User: The target is a DUF2750 domain-containing protein from Thalassospira.

Target sequence: MANETQGDTRYADFIREVAEWEGVWALYHNGWLLQTTETGQKYCPIFAMRDEAKSFEASIQSDHVPTAITLVELMESLMVQWRAEDIMAGICPTPAKPAIVVSLDQVSSDLMAALKDVMAERLGKQS

Starting minibinder sequence: MREILKRLHKKLKRYMEENEDVPIGYIGIYSYADRYLNGQIKLNRKVFIRIIRKYLKDLEGIEEILKEVIAAN

Folding the sequences together gives this model.
């Protein structure tokens, strides 16, 4: 985990919550909402909770709708497409805080590690 | 394949209407089917089968739907 000197835990919370529920929320209207950093890097905002996606959408007043994506669809279909289009992940923007823009490889690796821990915990409880 | 997804879409919609706590996987697959049926995405059959097996194993009647998806070409 990175140093959290300002109390911003959004990325860590996202990874934990998404691994537990095995899904994310993004904003959809004939395609996924995409945004761009000041340097021109495209990214897709993604959220752990529906209400986070809805609150962000309300702040930008778009026609997009919070839409659930399974982790299988995200990692095996959407991320393949996003990589080909040079689109990164934009973790949990809020009306007050910009997205944490991270590579798809970083998010995928962190989610896979968290899923492994969740699965190990579940098996330990059954044995 | 389109008719199979129409049945799954309807089944998931009914489940979501009848239940207060819906697993995020059910919602996600409902959304995937909806985008396919509206012509907004092409179906990735391999990914779709994995989604069903992983997230819908407890949905009533899912085994029959899975057999039909596997048999469809």
């Amino acid at each position: 985990m990175a140093n959290e000197t300002q109390g911003d835990t959004r990325y860590a919370d996202f990874i934990r919550e998404v691994a537990e529920w095995e899904g994310v929320w993004a904003l959809y209207h004939n395609g996924w909402l995409l945004q761009t950093t000041e340097t021109g890097q495209k990214y897709c905002p993604i959220f752990a909770m529906r209400d986070e996606a809805k609150s962000f959408e309300a702040s930008i007043q778009s026609d997009h709708v919070p839409t659930a994506i399974t982790l299988v669809e995200l990692m095996e279909s959407l991320m393949v497409q996003w990589r080909a289009e040079d689109i990164m992940a934009g973790i949990c923007p809020t009306p007050a805080k910009p997205a944490i823009v991270v590579s798809l490889d970083q998010v995928s690796s962190d989610l896979m590690a968290a899923l492994k821990d969740v699965m190990a915990e579940r098996l330990g409880k059954q044995s | 394949m389109r008719e199979i997804l129409k049945r799954l879409h309807k089944k998931l919609k009914r489940y979501m209407e009848e239940n207060e706590d819906v697993p995020i996987g059910y919602i996600g697959i409902y959304s995937y089917a909806d985008r396919y049926l509206n012509g907004q995405i092409k179906l990735n059959r391999k990914v779709f089968i994995r989604i069903i097996r992983k997230y819908l194993k407890d949905l009533e009647g899912i085994e029959e739907i899975l057999k039909e998806v596997i048999a469809a070409n």

Expert: All structures and outcomes here are computed rather than measured, with each effect judged by comparing predicted interfaces.

User: What does changing the binder's Tyr55 to Lys do?

Expert: The mutant ranks far lower, so the starting design remains the incumbent. Tyr55, in helix 3, rests against target Thr70 and Val72 and hydrogen-bonds to the backbone of target Leu71 and Val72. With lysine, the binder cannot be placed reliably. A flexible, charged chain probably cannot replace a ring that offers both a packing surface and a well-positioned polar group.

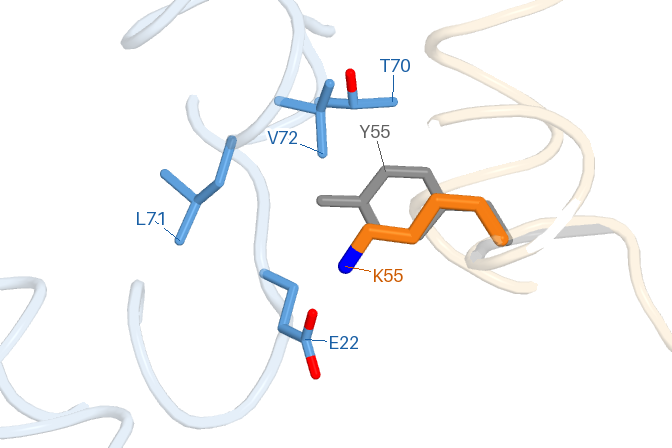
Tyr55 to Lys is overlaid on the earlier pose, with the old side chain gray, the new one orange, and target Glu22, Thr70, Leu71 and Val72 blue. Only one of the repeated predictions is pictured each time, with dashes for its possible hydrogen bonds; the text counts only contacts that most of the models share.

User: What about Tyr32 to Lys together with Tyr55 to Thr?

Expert: Predicted affinity falls sharply, and the pair is dropped. Binder Tyr32, in helix 2, normally lies against target Glu73, so two aromatic contacts are removed at once. No dependable complex emerges, and the share of each substitution is unknown.

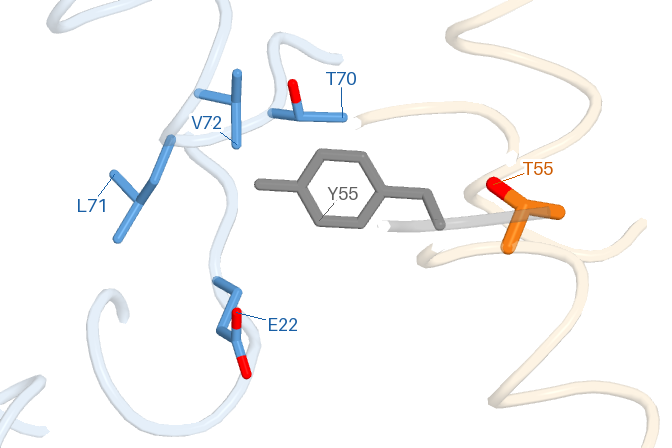
Tyr55 to Thr is shown near target Glu22, Thr70, Leu71 and Val72.

User: And Lys54 to Arg?

Expert: This mutant ranks higher and becomes the incumbent. In helix 3, the lysine forms a salt bridge with target Glu22 and touches target Val72. Arginine keeps the bridge, loses that touch in this model, and comes near the like charge of target Arg122. Its broad guanidinium group may pair better with the glutamate, though the contacts alone do not explain the gain.

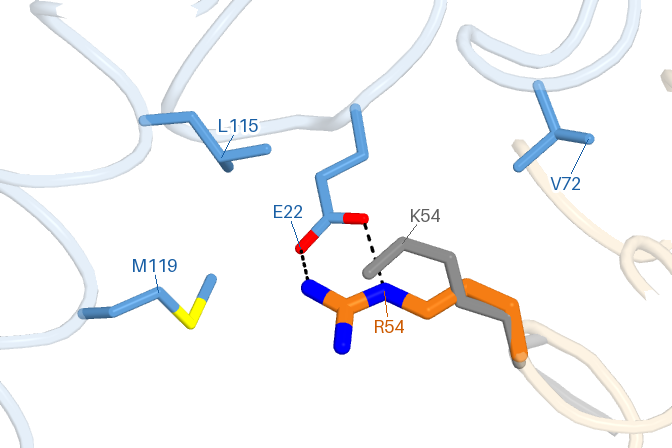
Lys54 to Arg appears with target Glu22, Val72, Leu115 and Met119.

User: With Arg54 in place, how does Ile29 to Ala fare?

Expert: It is a far better predicted binder, and Ala29 is carried forward. Either side chain at this helix 2 position only grazes target Thr70, while binder Ile51 loses its contact with target Glu73. Neither observation accounts for so large a gain. Perhaps the smaller side chain lets the binder's helices settle more comfortably against the target.

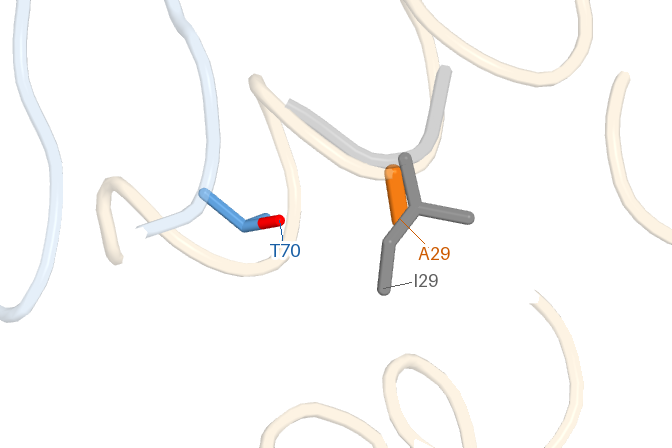
Ile29 to Ala is shown beside target Thr70.

User: What happens with Tyr55 to Asn?

Expert: It ranks far lower than the incumbent, which stays. The tyrosine now leans on target Glu22 as well as Thr70 and Val72, whereas the mutant has no trustworthy placement. Asparagine can form hydrogen bonds, but is probably too short to reach the same backbone groups or cover the same surface.

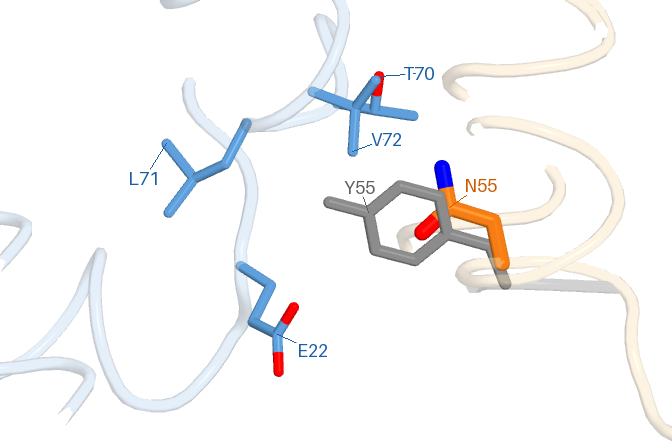
Tyr55 to Asn is superimposed on the earlier pose among target Glu22, Thr70, Leu71 and Val72.

User: How about Ser31 to Pro?

Expert: Predicted affinity is about unchanged, so Ser31 stays. This helix 2 serine only brushes target Thr67 and Ala68, and proline sits more firmly on Thr67. Binder Tyr55 also trades its hydrogen bond to the target's Val72 backbone for one to Glu22. Proline often strains a helix, but no net cost shows here.

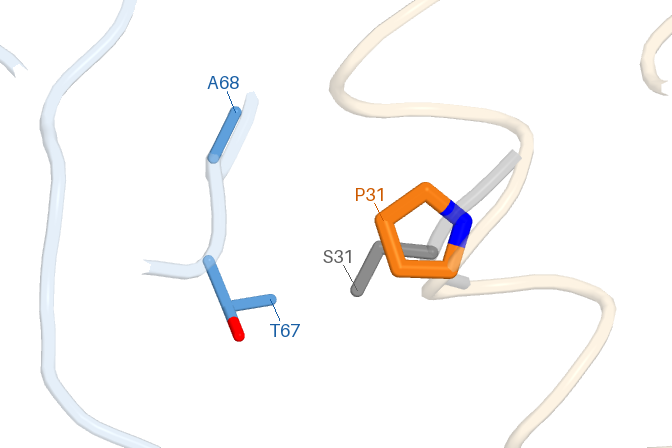
Ser31 to Pro is drawn with target Thr67 and Ala68.

User: What does Arg50 to Asp do in the binder?

Expert: The mutant ranks about level and is not adopted. Arg50, in helix 3, packs against target Glu76 and forms a salt bridge with it. Aspartate puts a like charge near that glutamate but touches target Val72, while binder Tyr55 gains a hydrogen bond to the target's Glu22 backbone. The bridge seems dispensable, or the new contacts compensate.

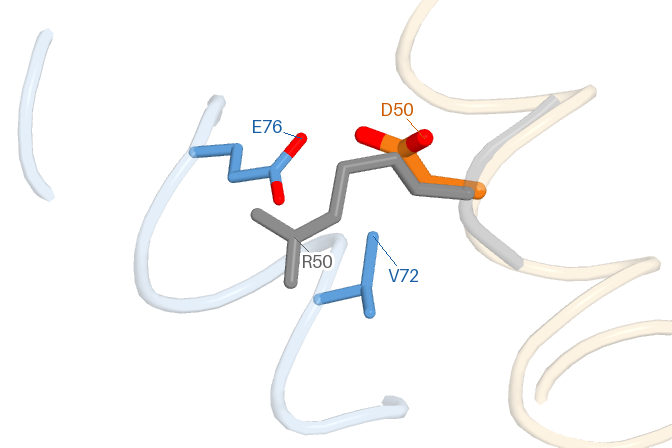
Arg50 to Asp is shown with target Val72 and Glu76.

User: And Val47 to Glu with Arg50 to Tyr?

Expert: Together they make a much poorer predicted binder, and neither is kept. Both helix 3 positions give up target Glu76: Glu47 meets target Glu73 and hydrogen-bonds to target Ser77, while Tyr50 rests on target Val72. Binder Tyr55 swaps its bond to the target's Leu71 backbone for one to Glu22. Another carboxylate beside this acidic patch may be unfavorable, but neither substitution is isolated.

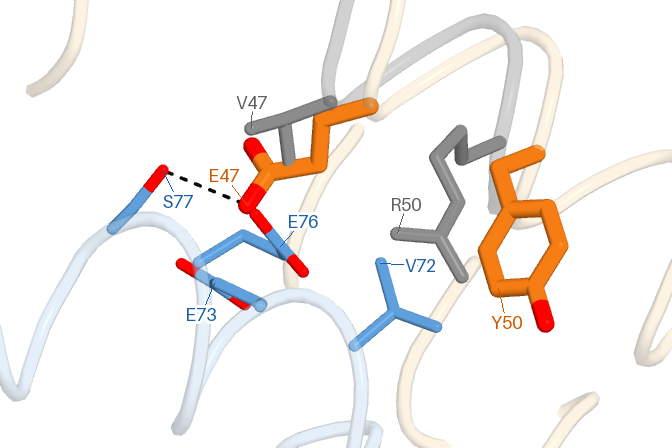
Val47 to Glu and Arg50 to Tyr appear with target Val72, Glu73, Glu76 and Ser77.

User: What comes of Ile24 to Trp plus Arg50 to Glu?

Expert: Predicted affinity holds roughly steady, leaving the incumbent in place. Ile24, in helix 2, contacts target Trp21, Gly23 and Trp25, and tryptophan extends that footprint to Val24, Ala68, Ile69 and Thr70. However, Glu50 exchanges the bridge to target Glu76 for contact with Val72, and binder Arg35 and Gln40 each lose an interaction with target Tyr28. Gains and losses may cancel.

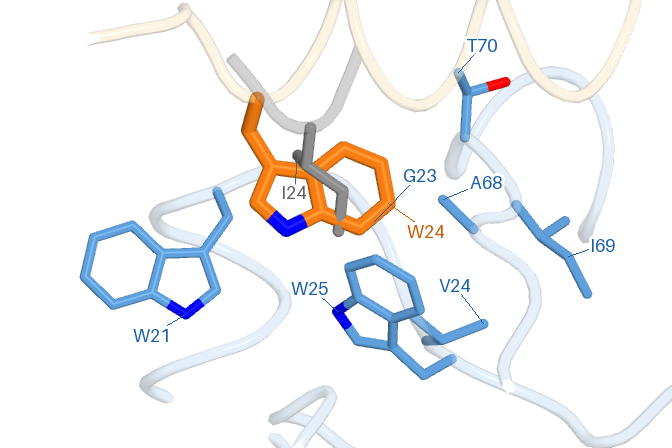
Ile24 to Trp is shown with target Trp21, Gly23, Val24, Trp25, Ala68, Ile69 and Thr70.

User: How do Arg35 to Gln and Arg54 to Leu fare together?

Expert: The mutant ranks far lower, so both arginines stay. In the incumbent, helix 2's Arg35 lies against target Tyr28 and Trp32 and pairs with target Glu73, while Arg54 pairs with target Glu22. The mutant's position on the target is uncertain. Removing two positive charges from an acidic site is a plausible cause, though their effects cannot be separated.

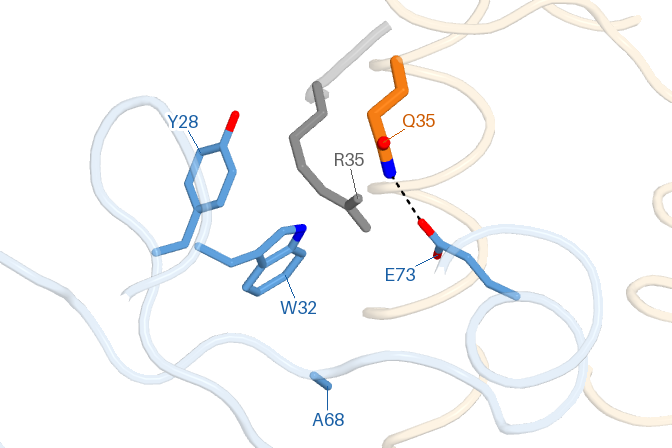
Arg35 to Gln is drawn near target Tyr28, Trp32, Ala68 and Glu73.

User: What about Arg35 to Met alone?

Expert: Predicted affinity falls steeply, and the incumbent stands. Methionine preserves the packing against target Tyr28 and Trp32 but cannot form the salt bridge with target Glu73. Binder Tyr55 also shifts a hydrogen bond from the target's Leu71 backbone to Glu22. Since the packing survives, arginine's charged tip is probably the important loss.

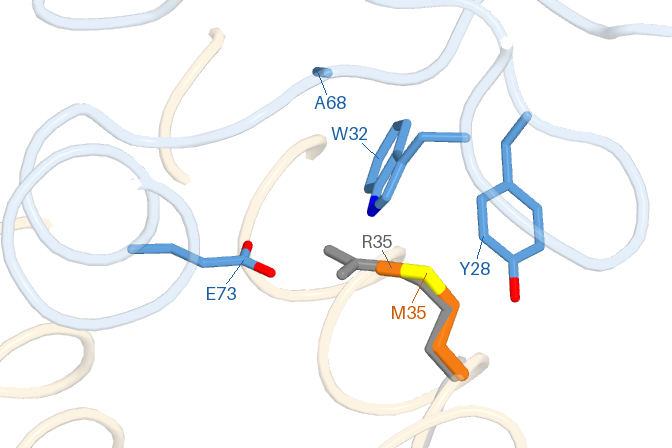
Arg35 to Met appears beside target Tyr28, Trp32, Ala68 and Glu73.

User: And Arg35 to Ala combined with Tyr55 to Phe?

Expert: This is a far poorer predicted binder and is set aside. Alanine lacks the reach and charge to engage target Glu73, phenylalanine lacks the hydroxyl for bonding to the target backbone, and no reliable arrangement is found. Losing Arg35 could be enough by itself, so the value of the hydroxyl remains unsettled.

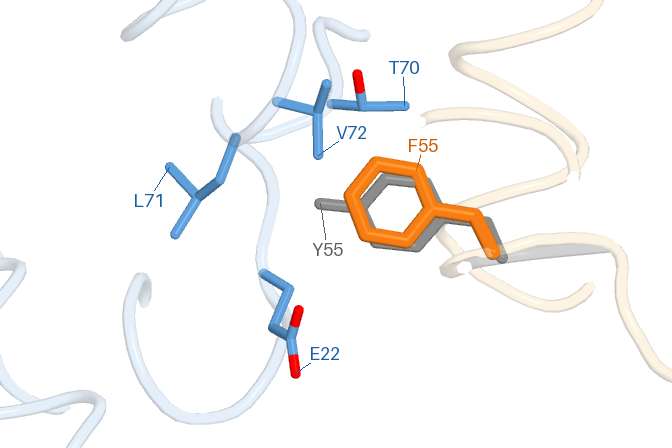
Tyr55 to Phe is overlaid on the earlier pose near target Glu22, Thr70, Leu71 and Val72.

User: What follows from Gly25 to Lys with Tyr55 to Thr?

Expert: The pair ranks far lower and is discarded. Binder Gly25, in helix 2, makes only glancing contact with target Thr70, which Tyr55 also touches. The mutant yields no convincing complex. Lysine might crowd that spot, but the missing ring at position 55 could equally explain the result.

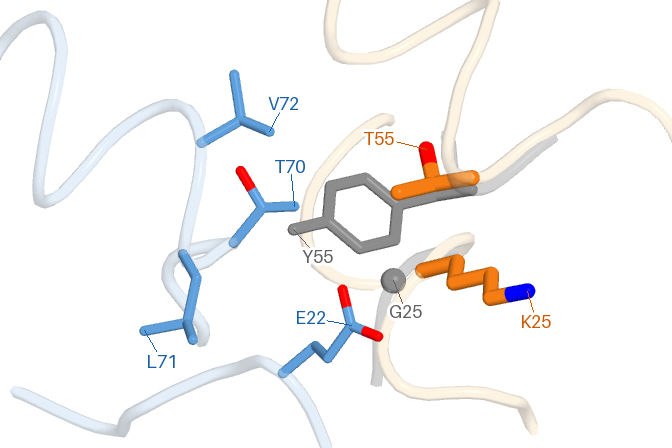
Tyr55 to Thr and Gly25 to Lys are placed on the earlier pose with target Glu22, Thr70, Leu71 and Val72.

User: How does Val47 to Ile compare?

Expert: It ranks about the same, and Val47 is retained. Isoleucine keeps the contact with target Glu76 and reaches target Ser77, while binder Ile24 picks up target Val24. A little more hydrocarbon against this polar surface seems to add little.

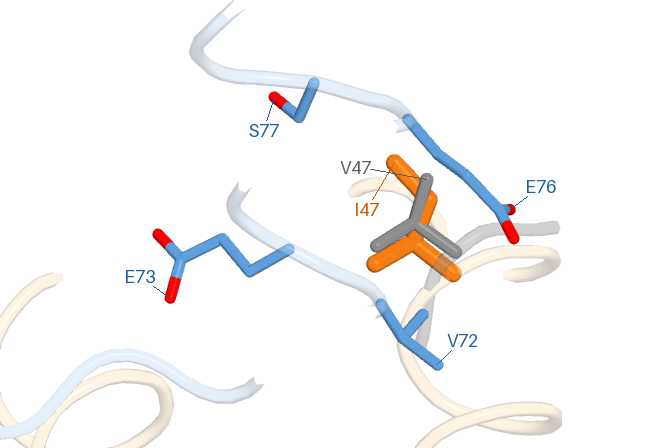
Val47 to Ile is shown with target Val72, Glu73, Glu76 and Ser77.

User: What about Leu5 to Ala and Ile27 to Glu?

Expert: Predicted affinity rises, and both substitutions join the incumbent. Position 5, in helix 1, has no lasting target contact before or after. In helix 2, Ile27 touches target Trp25 and Ala68, whereas glutamate keeps only Trp25. Binder Ile24 gains target Val24, and binder Val47 leaves target Glu76. These shifts do not clearly explain the rise, and neither substitution can take the credit alone.

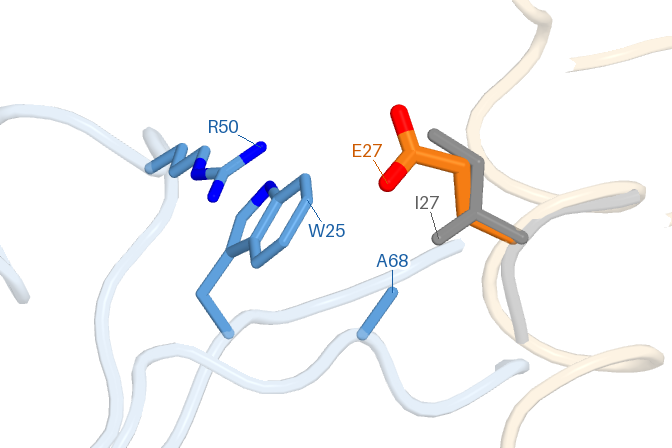
Ile27 to Glu is drawn with target Trp25, Arg50 and Ala68.

User: From there, what do Ile24 to Ser and Tyr55 to Val do?

Expert: They give a much poorer predicted binder, so the incumbent is unchanged. Ile24 covers target Trp21, Gly23, Val24 and Trp25, a largely nonpolar patch that small, polar serine probably suits less well. Valine lacks Tyr55's ring and hydroxyl. With both altered, the binder finds no clear seat on the target, and either substitution could be responsible.

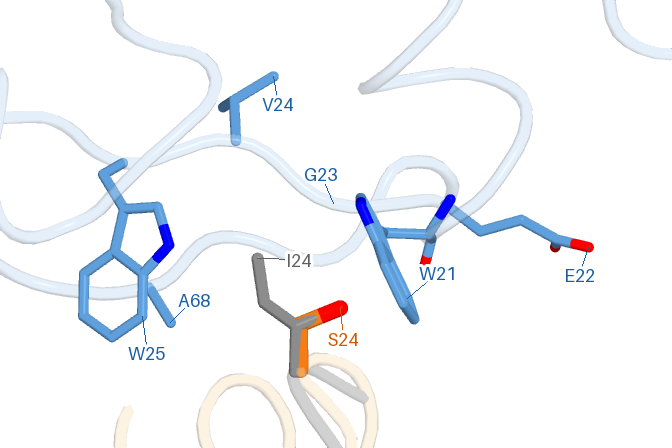
Ile24 to Ser is superimposed on the earlier pose beside target Trp21, Glu22, Gly23, Val24, Trp25 and Ala68.

User: And Ser31 to Trp with Tyr55 to Trp?

Expert: Predicted affinity falls a long way, and neither is carried forward. The modelled complex is too uncertain to read contacts from. Tryptophan may be too bulky where serine skims target Thr67 and Ala68, or may fit poorly in tyrosine's place by target Val72.

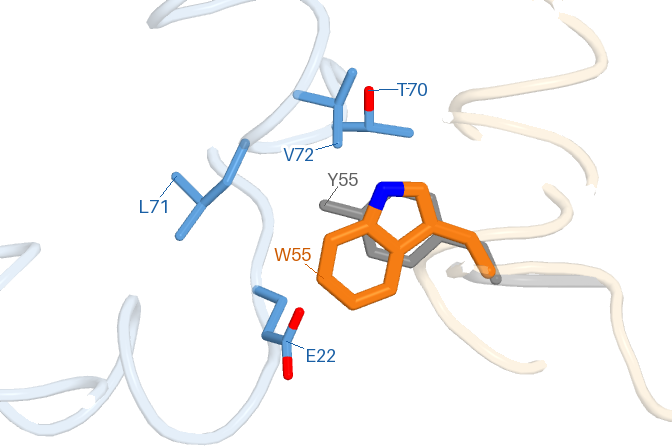
Tyr55 to Trp is overlaid on the earlier pose among target Glu22, Thr70, Leu71 and Val72.

User: What does Met16 to Ile do?

Expert: The ranking hardly moves, and Met16 stays. Neither side chain at this helix 1 position makes persistent contact with the target, so exchanging one hydrophobic residue for another presumably leaves the interface alone.

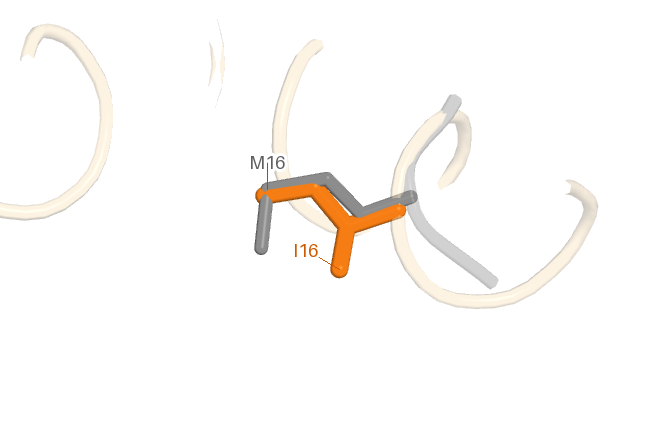
Met16 to Ile is shown with no target residue near enough to draw.

User: How about Ser31 to Asn together with Tyr55 to His?

Expert: This mutant ranks about level with the incumbent and does not replace it. Histidine nestles against target Glu22, Thr70, Leu71 and Val72, keeping the hydrogen bond to the Val72 backbone. Asn31 contacts target Thr67 and bonds to the backbone of target Ala68, which binder Ile24 and Glu27 now also touch. A compact polar ring may do much of tyrosine's job, although Asn31 could be offsetting a loss.

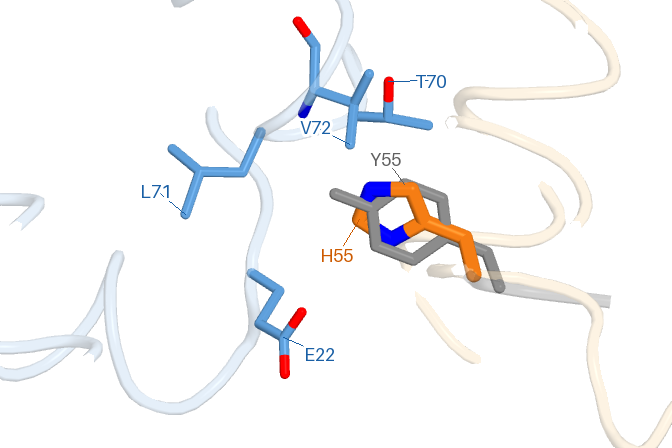
Tyr55 to His appears with target Glu22, Thr70, Leu71 and Val72.

User: Which design is best overall?

Expert: The incumbent carrying Leu5 to Ala, Ile27 to Glu, Ile29 to Ala and Lys54 to Arg. It ranks far higher than the start, and its interface is predicted with confidence.

Final sequence: MREIAKRLHKKLKRYMEENEDVPIGYEGAYSYADRYLNGQIKLNRKVFIRIIRRYLKDLEGIEEILKEVIAAN

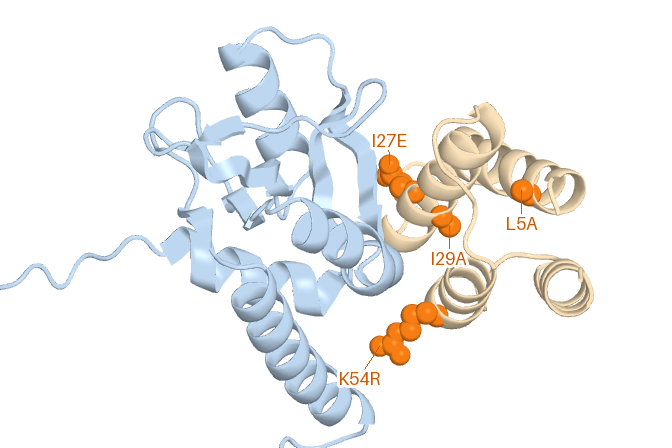
The whole final complex has the target in pale blue, the binder in pale orange, and side chains that differ from the start as orange spheres.

User: What does this target want from a binder?

Expert: The predictions favor a ring that both packs and hydrogen-bonds at binder position 55, against target Thr70 to Val72. Tyrosine serves, and histidine holds level when accompanied by Asn31. They also favor arginine at position 35, lying on target Tyr28 and Trp32 while pairing with Glu73, and arginine over lysine at position 54, opposite target Glu22.

Around these, the modelled interface uses a sizeable hydrophobic residue at binder position 24 against target Trp21 and Trp25. Binder Tyr32, Gln40 and Ile51 add contacts, though none is varied alone. Alanine is strongly preferred to isoleucine at position 29, and Ala5 with Glu27 is favored as a pair, for reasons the contacts leave open.

Binder positions 16, 31, 47 and 50 accept some substitutions without gain. The predictions argue against removing the charge at position 35, putting a nonaromatic residue at 55, or combining Glu47 with Tyr50 beside the target's acidic helix.